Mutations in a minibinder against a Brachybacterium SDR family oxidoreductase

The target was an oxidoreductase of the short-chain dehydrogenase/reductase (SDR) family from Brachybacterium, possibly a single domain of it. Its site comprised a strand near the N-terminus, two helices and neighbouring loops. All structures and binding effects described here were predicted by computation, not measured.

Target sequence: MRSGGVLVNVSSGAATTGAPGEYVHYAAAKAGVDALTKGLAIEVAPRGIRVIGVAPGTVDTQVHADAGEPGRPERIARMHPMGRVGRPEEIASVIAFALSADAGYVAGTTIRAAGGV

Starting binder, 64 residues: MITFIAPNEFIVTLESGDTLTVRVDDDGNVTPEPDSDSDDIKVKDEEFDADGNLIKLTAILLFD

Modelled complex:
Amino acid sequence: MRSGGVLVNVSSGAATTGAPGEYVHYAAAKAGVDALTKGLAIEVAPRGIRVIGVAPGTVDTQVHADAGEPGRPERIARMHPMGRVGRPEEIASVIAFALSADAGYVAGTTIRAAGGV
Amino acid sequence: MITFIAPNEFIVTLESGDTLTVRVDDDGNVTPEPDSDSDDIKVKDEEFDADGNLIKLTAILLFD
């Protein structure tokens, strides 16, 4: 019997930074998601099911800038090795890749899409 | 590739032709919503706590 499938778990850059002073409980939960991704991937791989995580970092939607902290994106950008926050389409594209056949050998790991953070 | 709907909202079209809508906010939170006609894509949102822990999981399931 053949079965297949893909499970993409949404994690966060906080899972590895720890989000000190901001969201340490959130960071703990997302680290748990990363561990779940790994363990489950191993368990279901024999059934042809891939399990992959996607860990987004900070993203510029312009809505945040309009909503009250216009300088936050620039401040946060300087904290990234790539010198910028991500764009929402960059996160969506990683998810689309993870779901696609092009990622057929990617399993049991979490793709960190966080500009080097 | 993906199809742009709004600055933070995209349609992801899979090889099967099935689609899901993905919204991404400033903090990198992802809200996926499968097309209502798709039987091959499901989204699970688990939260927990009150000592069940795991305080948020958003997962996209694609069945063959």

In the starting model, binder strand 6 paired with the target strand G5–V10, while binder strands 1 to 4 lay against the target helix spanning P88–L99. Each round mutated the parent sequence, meaning the best binder up to that point.

Round 1. Grafting N8->F and G28->Y onto the starting binder loosened its predicted grip, and neither was kept. Binder loop residue N8 had rested on target T61 and P88, while G28, in strand 4, had skimmed target P56, G57 and V59. The variant could not be placed reliably. Either aromatic ring may have been too bulky.

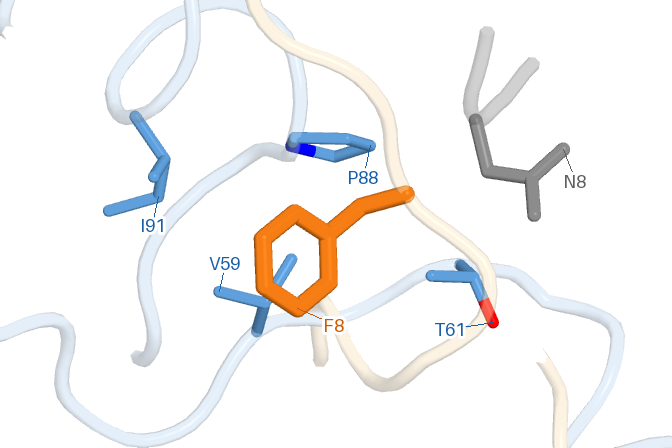
N8->F near target V59, T61, P88 and I91, with the variant laid onto the earlier pose (old side chain gray, new one orange, target residues blue). Each close-up shows one of several predicted models, with close polar atoms joined by dashes; the description keeps to bonds found in a majority of the models.

Round 2. When introduced together, N29->D and F63->L improved predicted binding, and this variant became the parent sequence. In binder strand 4, aspartate hydrogen-bonded to target Y26 as asparagine had. In strand 6, leucine only grazed target G4 and G5, like phenylalanine before it. These contacts did not explain the gain, and neither mutation could be credited alone.

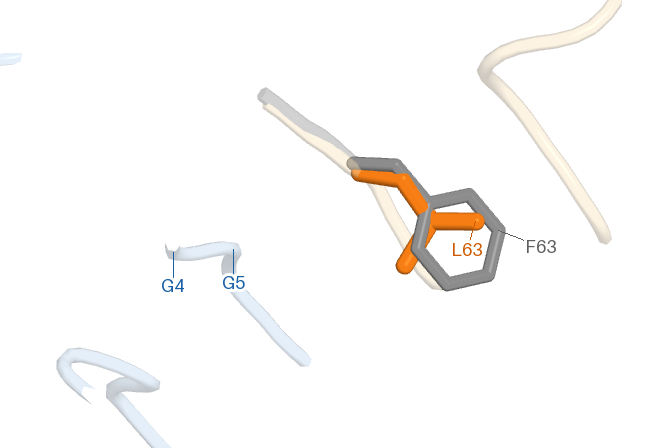
F63->L beside target G4 and G5.

Round 3. After D26->T, the predicted affinity was higher, and the mutation was carried forward. The binder's loop aspartate had packed against and hydrogen-bonded to target T61, but lay close to the like charge of target D60. Threonine kept the backbone hydrogen bond to target V59 and instead packed against and hydrogen-bonded to target H64. Binder L54 also gained contact with target H25, and binder K56 with target Y26 and A29. Relief of charge repulsion plausibly contributed.

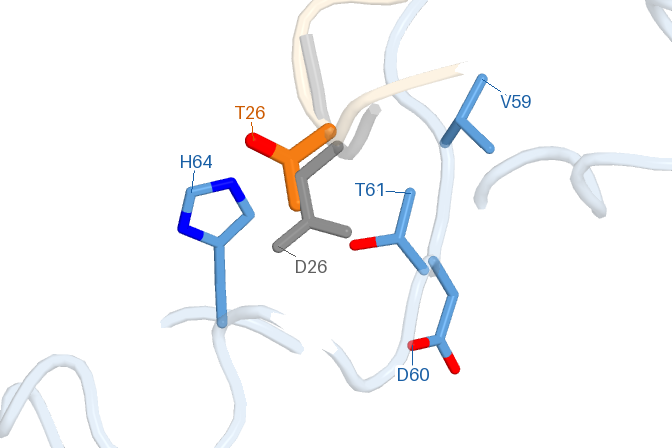
D26->T among target V59, D60, T61 and H64.

Round 4. The F4->V variant looked, in the model, like neither a better nor a worse binder than the parent sequence, which was retained. Neither side chain at this strand 1 position touched the target consistently, which may explain the tolerance. Binder L54 and K56 lost contacts with target H25, A29 and K30 at no evident cost.

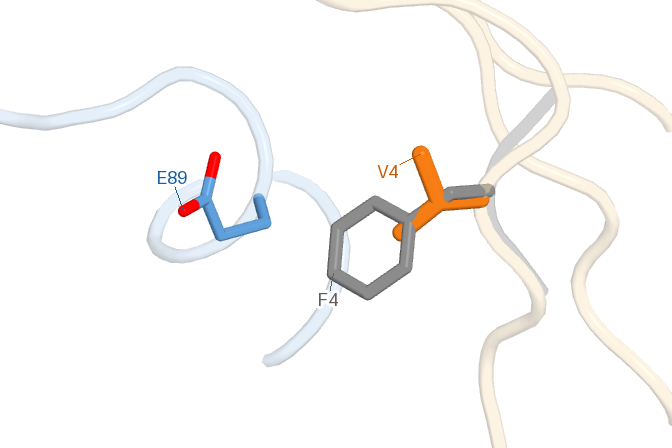
F4->V near target E89.

Round 5. After V24->D and L63->M, the binder was expected to bind far more loosely, and both were discarded. Binder V24, in strand 3, had nestled against target V59, P88 and I91, whereas L63 had been peripheral. No dependable binding mode emerged. A carboxylate in that nonpolar patch would be costly to strip of water, although methionine could also have contributed.

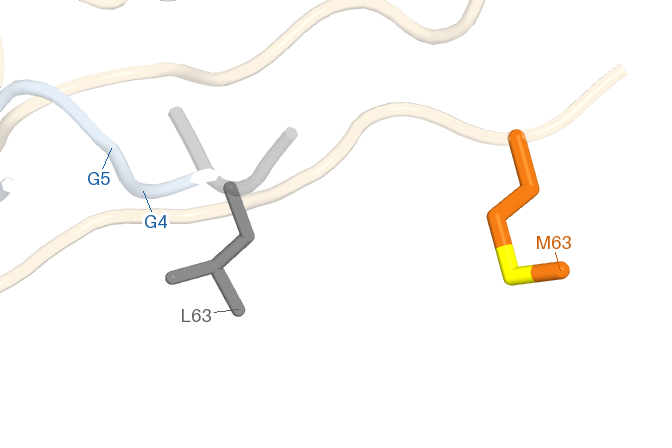
L63->M beside target G4 and G5, with the variant laid onto the earlier pose.

Round 6. Carrying L63->H, the binder was predicted to bind far worse than the parent sequence, and the mutation was dropped. Its placement on the target became uncertain. Leucine's faint contact with target G4 and G5 did not account for this, so it may have been supporting the binder's own strand 6.

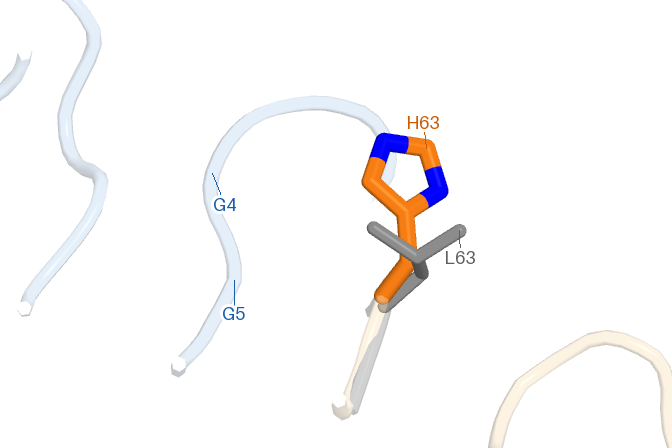
L63->H next to target G4 and G5.

Round 7. Grafting I60->Q onto the parent sequence greatly loosened its modelled grip, so isoleucine stayed. This strand 6 residue had hydrogen-bonded through its backbone to target V8 and pressed its side chain against target L99. With glutamine, no convincing complex formed in the model, perhaps because a polar amide suited that hydrophobic surface poorly.

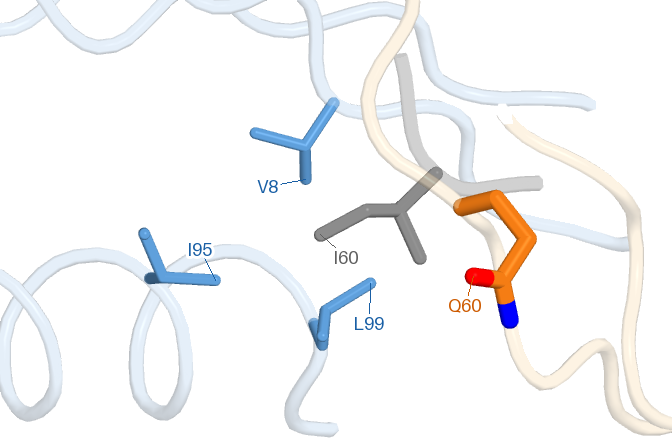
I60->Q with target V8, I95 and L99.

Round 8. When introduced into this binder, L61->F severely impaired predicted binding and was rejected. Leucine had packed against target L7, alongside the paired strands, but the variant had no well-defined position. Since both side chains are hydrophobic, the ring's size or shape was the likelier problem.

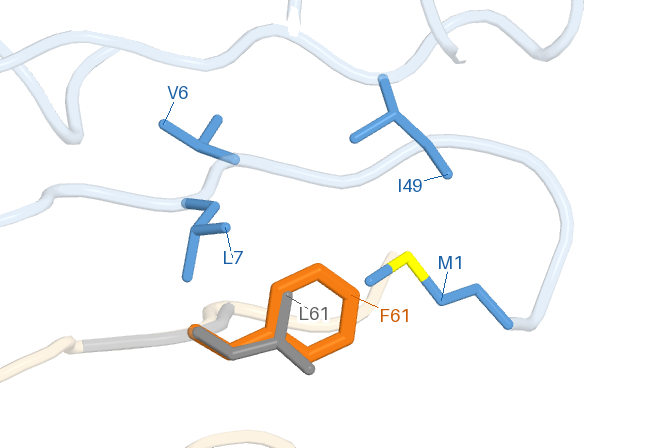
L61->F with target M1, V6, L7 and I49.

Round 9. After G28->N, the computed affinity was much lower, and glycine was retained. It had sat lightly against target P56, G57 and V59, whereas the variant could not be positioned with confidence. As with tyrosine in round 1, there may have been no room for a side chain, or the binder may have needed glycine's backbone freedom.

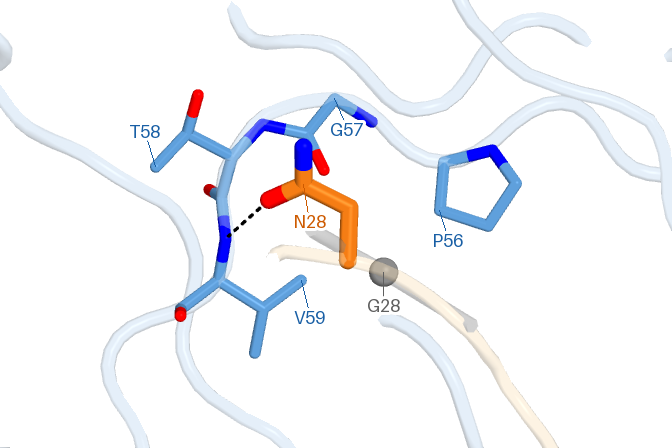
G28->N facing target P56, G57, T58 and V59.

Round 10. The N8->L variant was predicted to be a much worse binder than the parent sequence and was set aside. No reliable arrangement replaced the one in which asparagine had met target T61 and P88. Leucine is similar in size, so this result and round 1 suggested that the binder loop might depend on asparagine's polarity or backbone preferences.

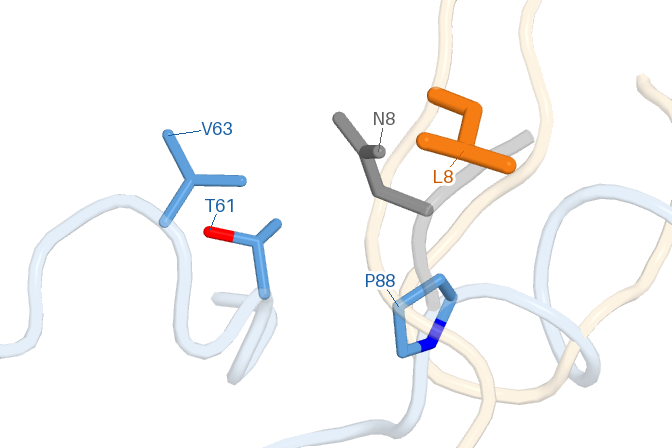
N8->L near target T61, V63 and P88, with the variant laid onto the earlier pose.

Round 11. After F10->Y and D64->Q, the binder was expected to bind much more loosely, and the parent sequence stood. Binder F10, in strand 2, had lain on target P88, E89 and A92, and the terminal D64 had packed on target G4 and shared a backbone hydrogen bond with it. The variant lacked a trustworthy docked structure, and the added hydroxyl could not be separated from the longer, neutral terminal side chain as the cause.

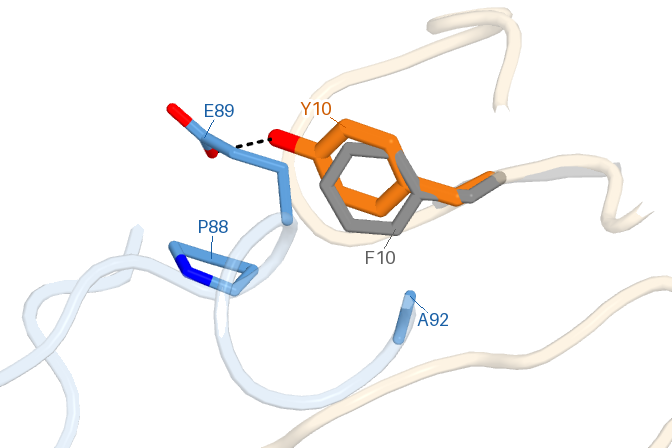
F10->Y against target P88, E89 and A92.

Round 12. Carrying D27->E, the binder bound worse than the parent sequence in the model, and aspartate was kept. This binder loop residue had just brushed target G57, and the longer glutamate also brushed target Y23. Binder L54 lost its packing on target H25 and A29, and binder K56 on target Y26. Length may have mattered, since the charge was unchanged.

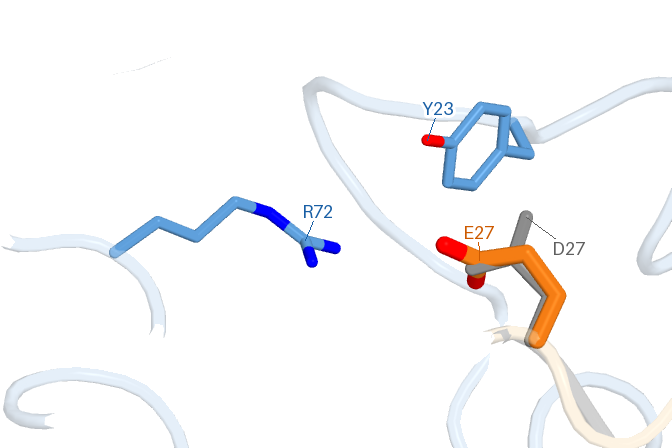
D27->E near target Y23 and R72.

Round 13. Grafting M1->L onto the parent sequence sharply loosened its predicted grip, and the change was not adopted. Methionine, at the start of binder strand 1, had made only glancing contact with target A96, yet the leucine variant found no credible placement. The contacts offered no explanation.

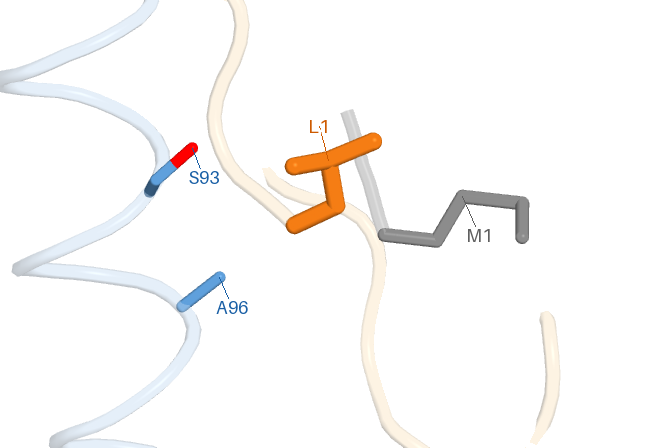
M1->L near target S93 and A96.

Round 14. When introduced into this binder, L63->T impaired computed binding and was not kept. Threonine grazed target G4 and G5 just as leucine had. Binder I55 gained contact with target A29, while binder L54 and K56 lost packing on target H25, Y26 and A29. Together with histidine in round 6, this hinted that polar side chains were less suitable here.

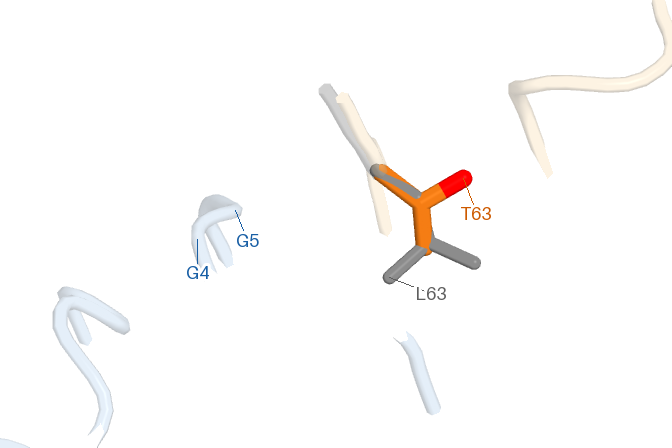
L63->T alongside target G4 and G5.

Round 15. After D64->N, the predicted affinity was much higher, and this variant became the parent sequence. Asparagine preserved the packing and backbone hydrogen bond with target G4, but the binder shifted. Binder I2 left target E89, A92 and S93 for A96 and S100, and binder F4 came to rest on target A92. Removing a negative charge beside the C-terminal carboxylate may have favored this arrangement, although the unchanged local contacts did not show how.

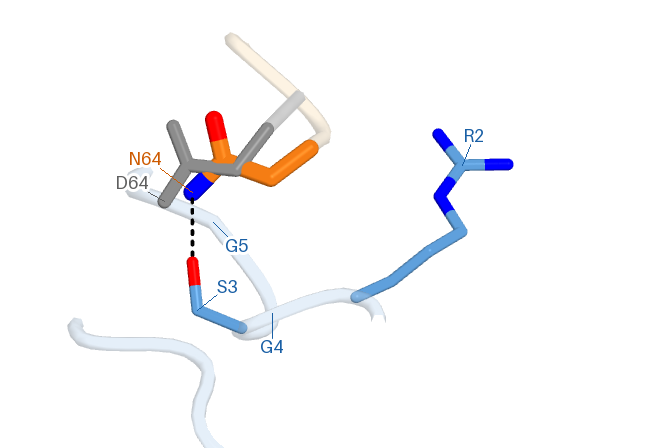
D64->N with target R2, S3, G4 and G5.

Round 16. The N53->L variant was modelled as a far worse binder than the new parent sequence and was discarded. The binder's loop asparagine had scarcely reached target H25, whereas leucine packed on target A28. The binder moved, returning I2 to target E89 and A92 and taking F4 off target A92. The new hydrophobic contact apparently did not compensate for losing the round 15 arrangement.

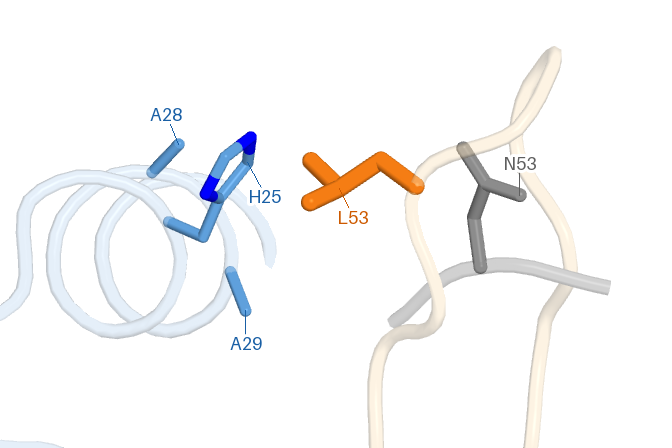
N53->L near target H25, A28 and A29, with the old binder laid onto the new pose.

Round 17. After F10->Y alone, the binder was expected to bind far more loosely, so phenylalanine remained. Its ring had by now been lying on target A92, I95, A96 and L99. Tyrosine instead packed on target P88, E89 and A92 and hydrogen-bonded to E89, while binder I2 slid back and binder F4 lost its contact. The hydroxyl probably disfavored the nonpolar patch, and the new hydrogen bond seemed a poor exchange.

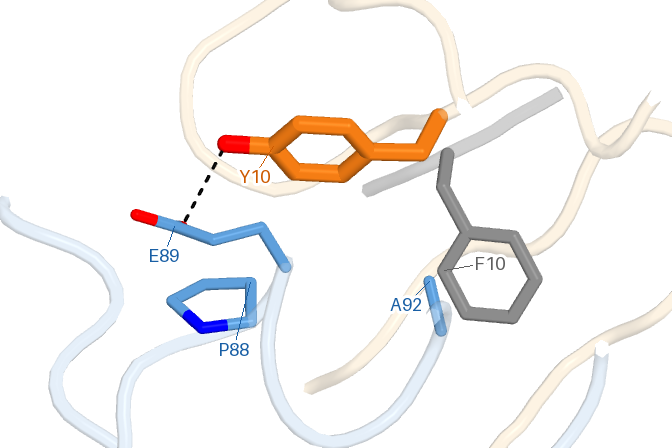
F10->Y with target P88, E89 and A92, with the old binder laid onto the new pose.

Round 18. Carrying L62->F, the binder was predicted to bind far worse than the parent sequence, and leucine was retained. This strand 6 residue had formed a backbone hydrogen bond with target V6 and packed against target V6 and L99. The variant gave no reliable complex, possibly because the ring crowded the paired strands.

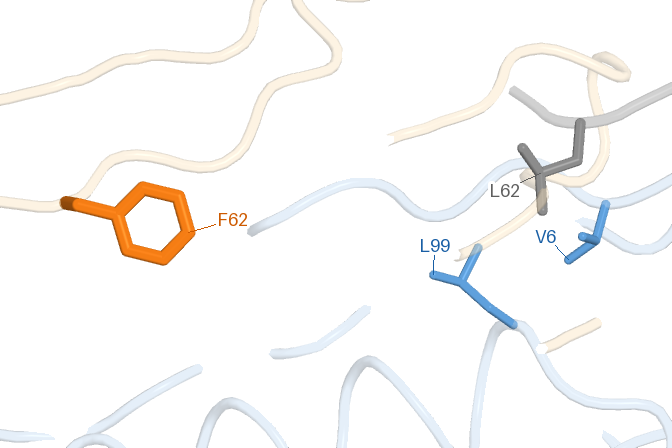
L62->F against target V6 and L99, with the variant laid onto the earlier pose.

The best design overall was that of round 15, carrying D26->T, N29->D, F63->L and D64->N. It was predicted to bind far better than the starting binder, with a confidently modelled interface.

Final sequence: MITFIAPNEFIVTLESGDTLTVRVDTDGDVTPEPDSDSDDIKVKDEEFDADGNLIKLTAILLLN

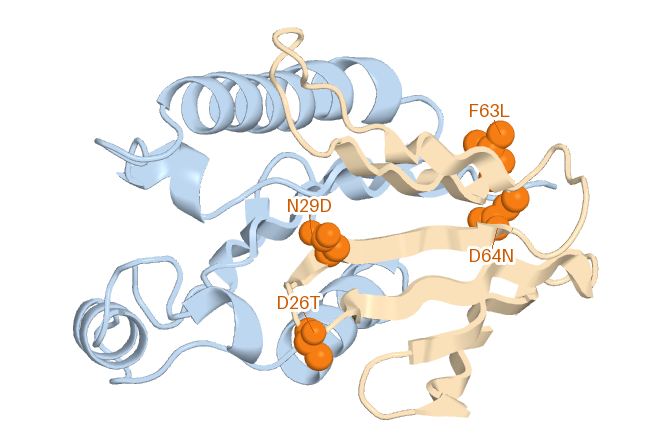
The final complex, with the target pale blue, the binder pale orange and side chains that differ from the start as orange spheres.

The predictions favored a binder that extended the target's sheet, with backbone hydrogen bonds from binder T58, I60, L62 and N64 to target V10, V8, V6 and G4, respectively. Along this strand, aliphatic side chains were preferred: I60 and L62 against target L99, and L61 against target L7. The target helix from P88 to L99 was best covered by nonpolar binder residues, namely I2, F4, V24, V30 and especially F10 on target A92, I95, A96 and L99. At the edge, binder D40 formed a salt bridge with target R2, though this was never varied.

Around that core, the predictions favored neutral threonine at binder position 26, asparagine at 8, 53 and 64, glycine at 28 and leucine at 63. They argued against an acid near target D60, polar groups on the hydrophobic surface and aromatic rings at binder positions 61 and 62. Even lightly contacting binder residues such as M1 and D27 could not be assumed free to change.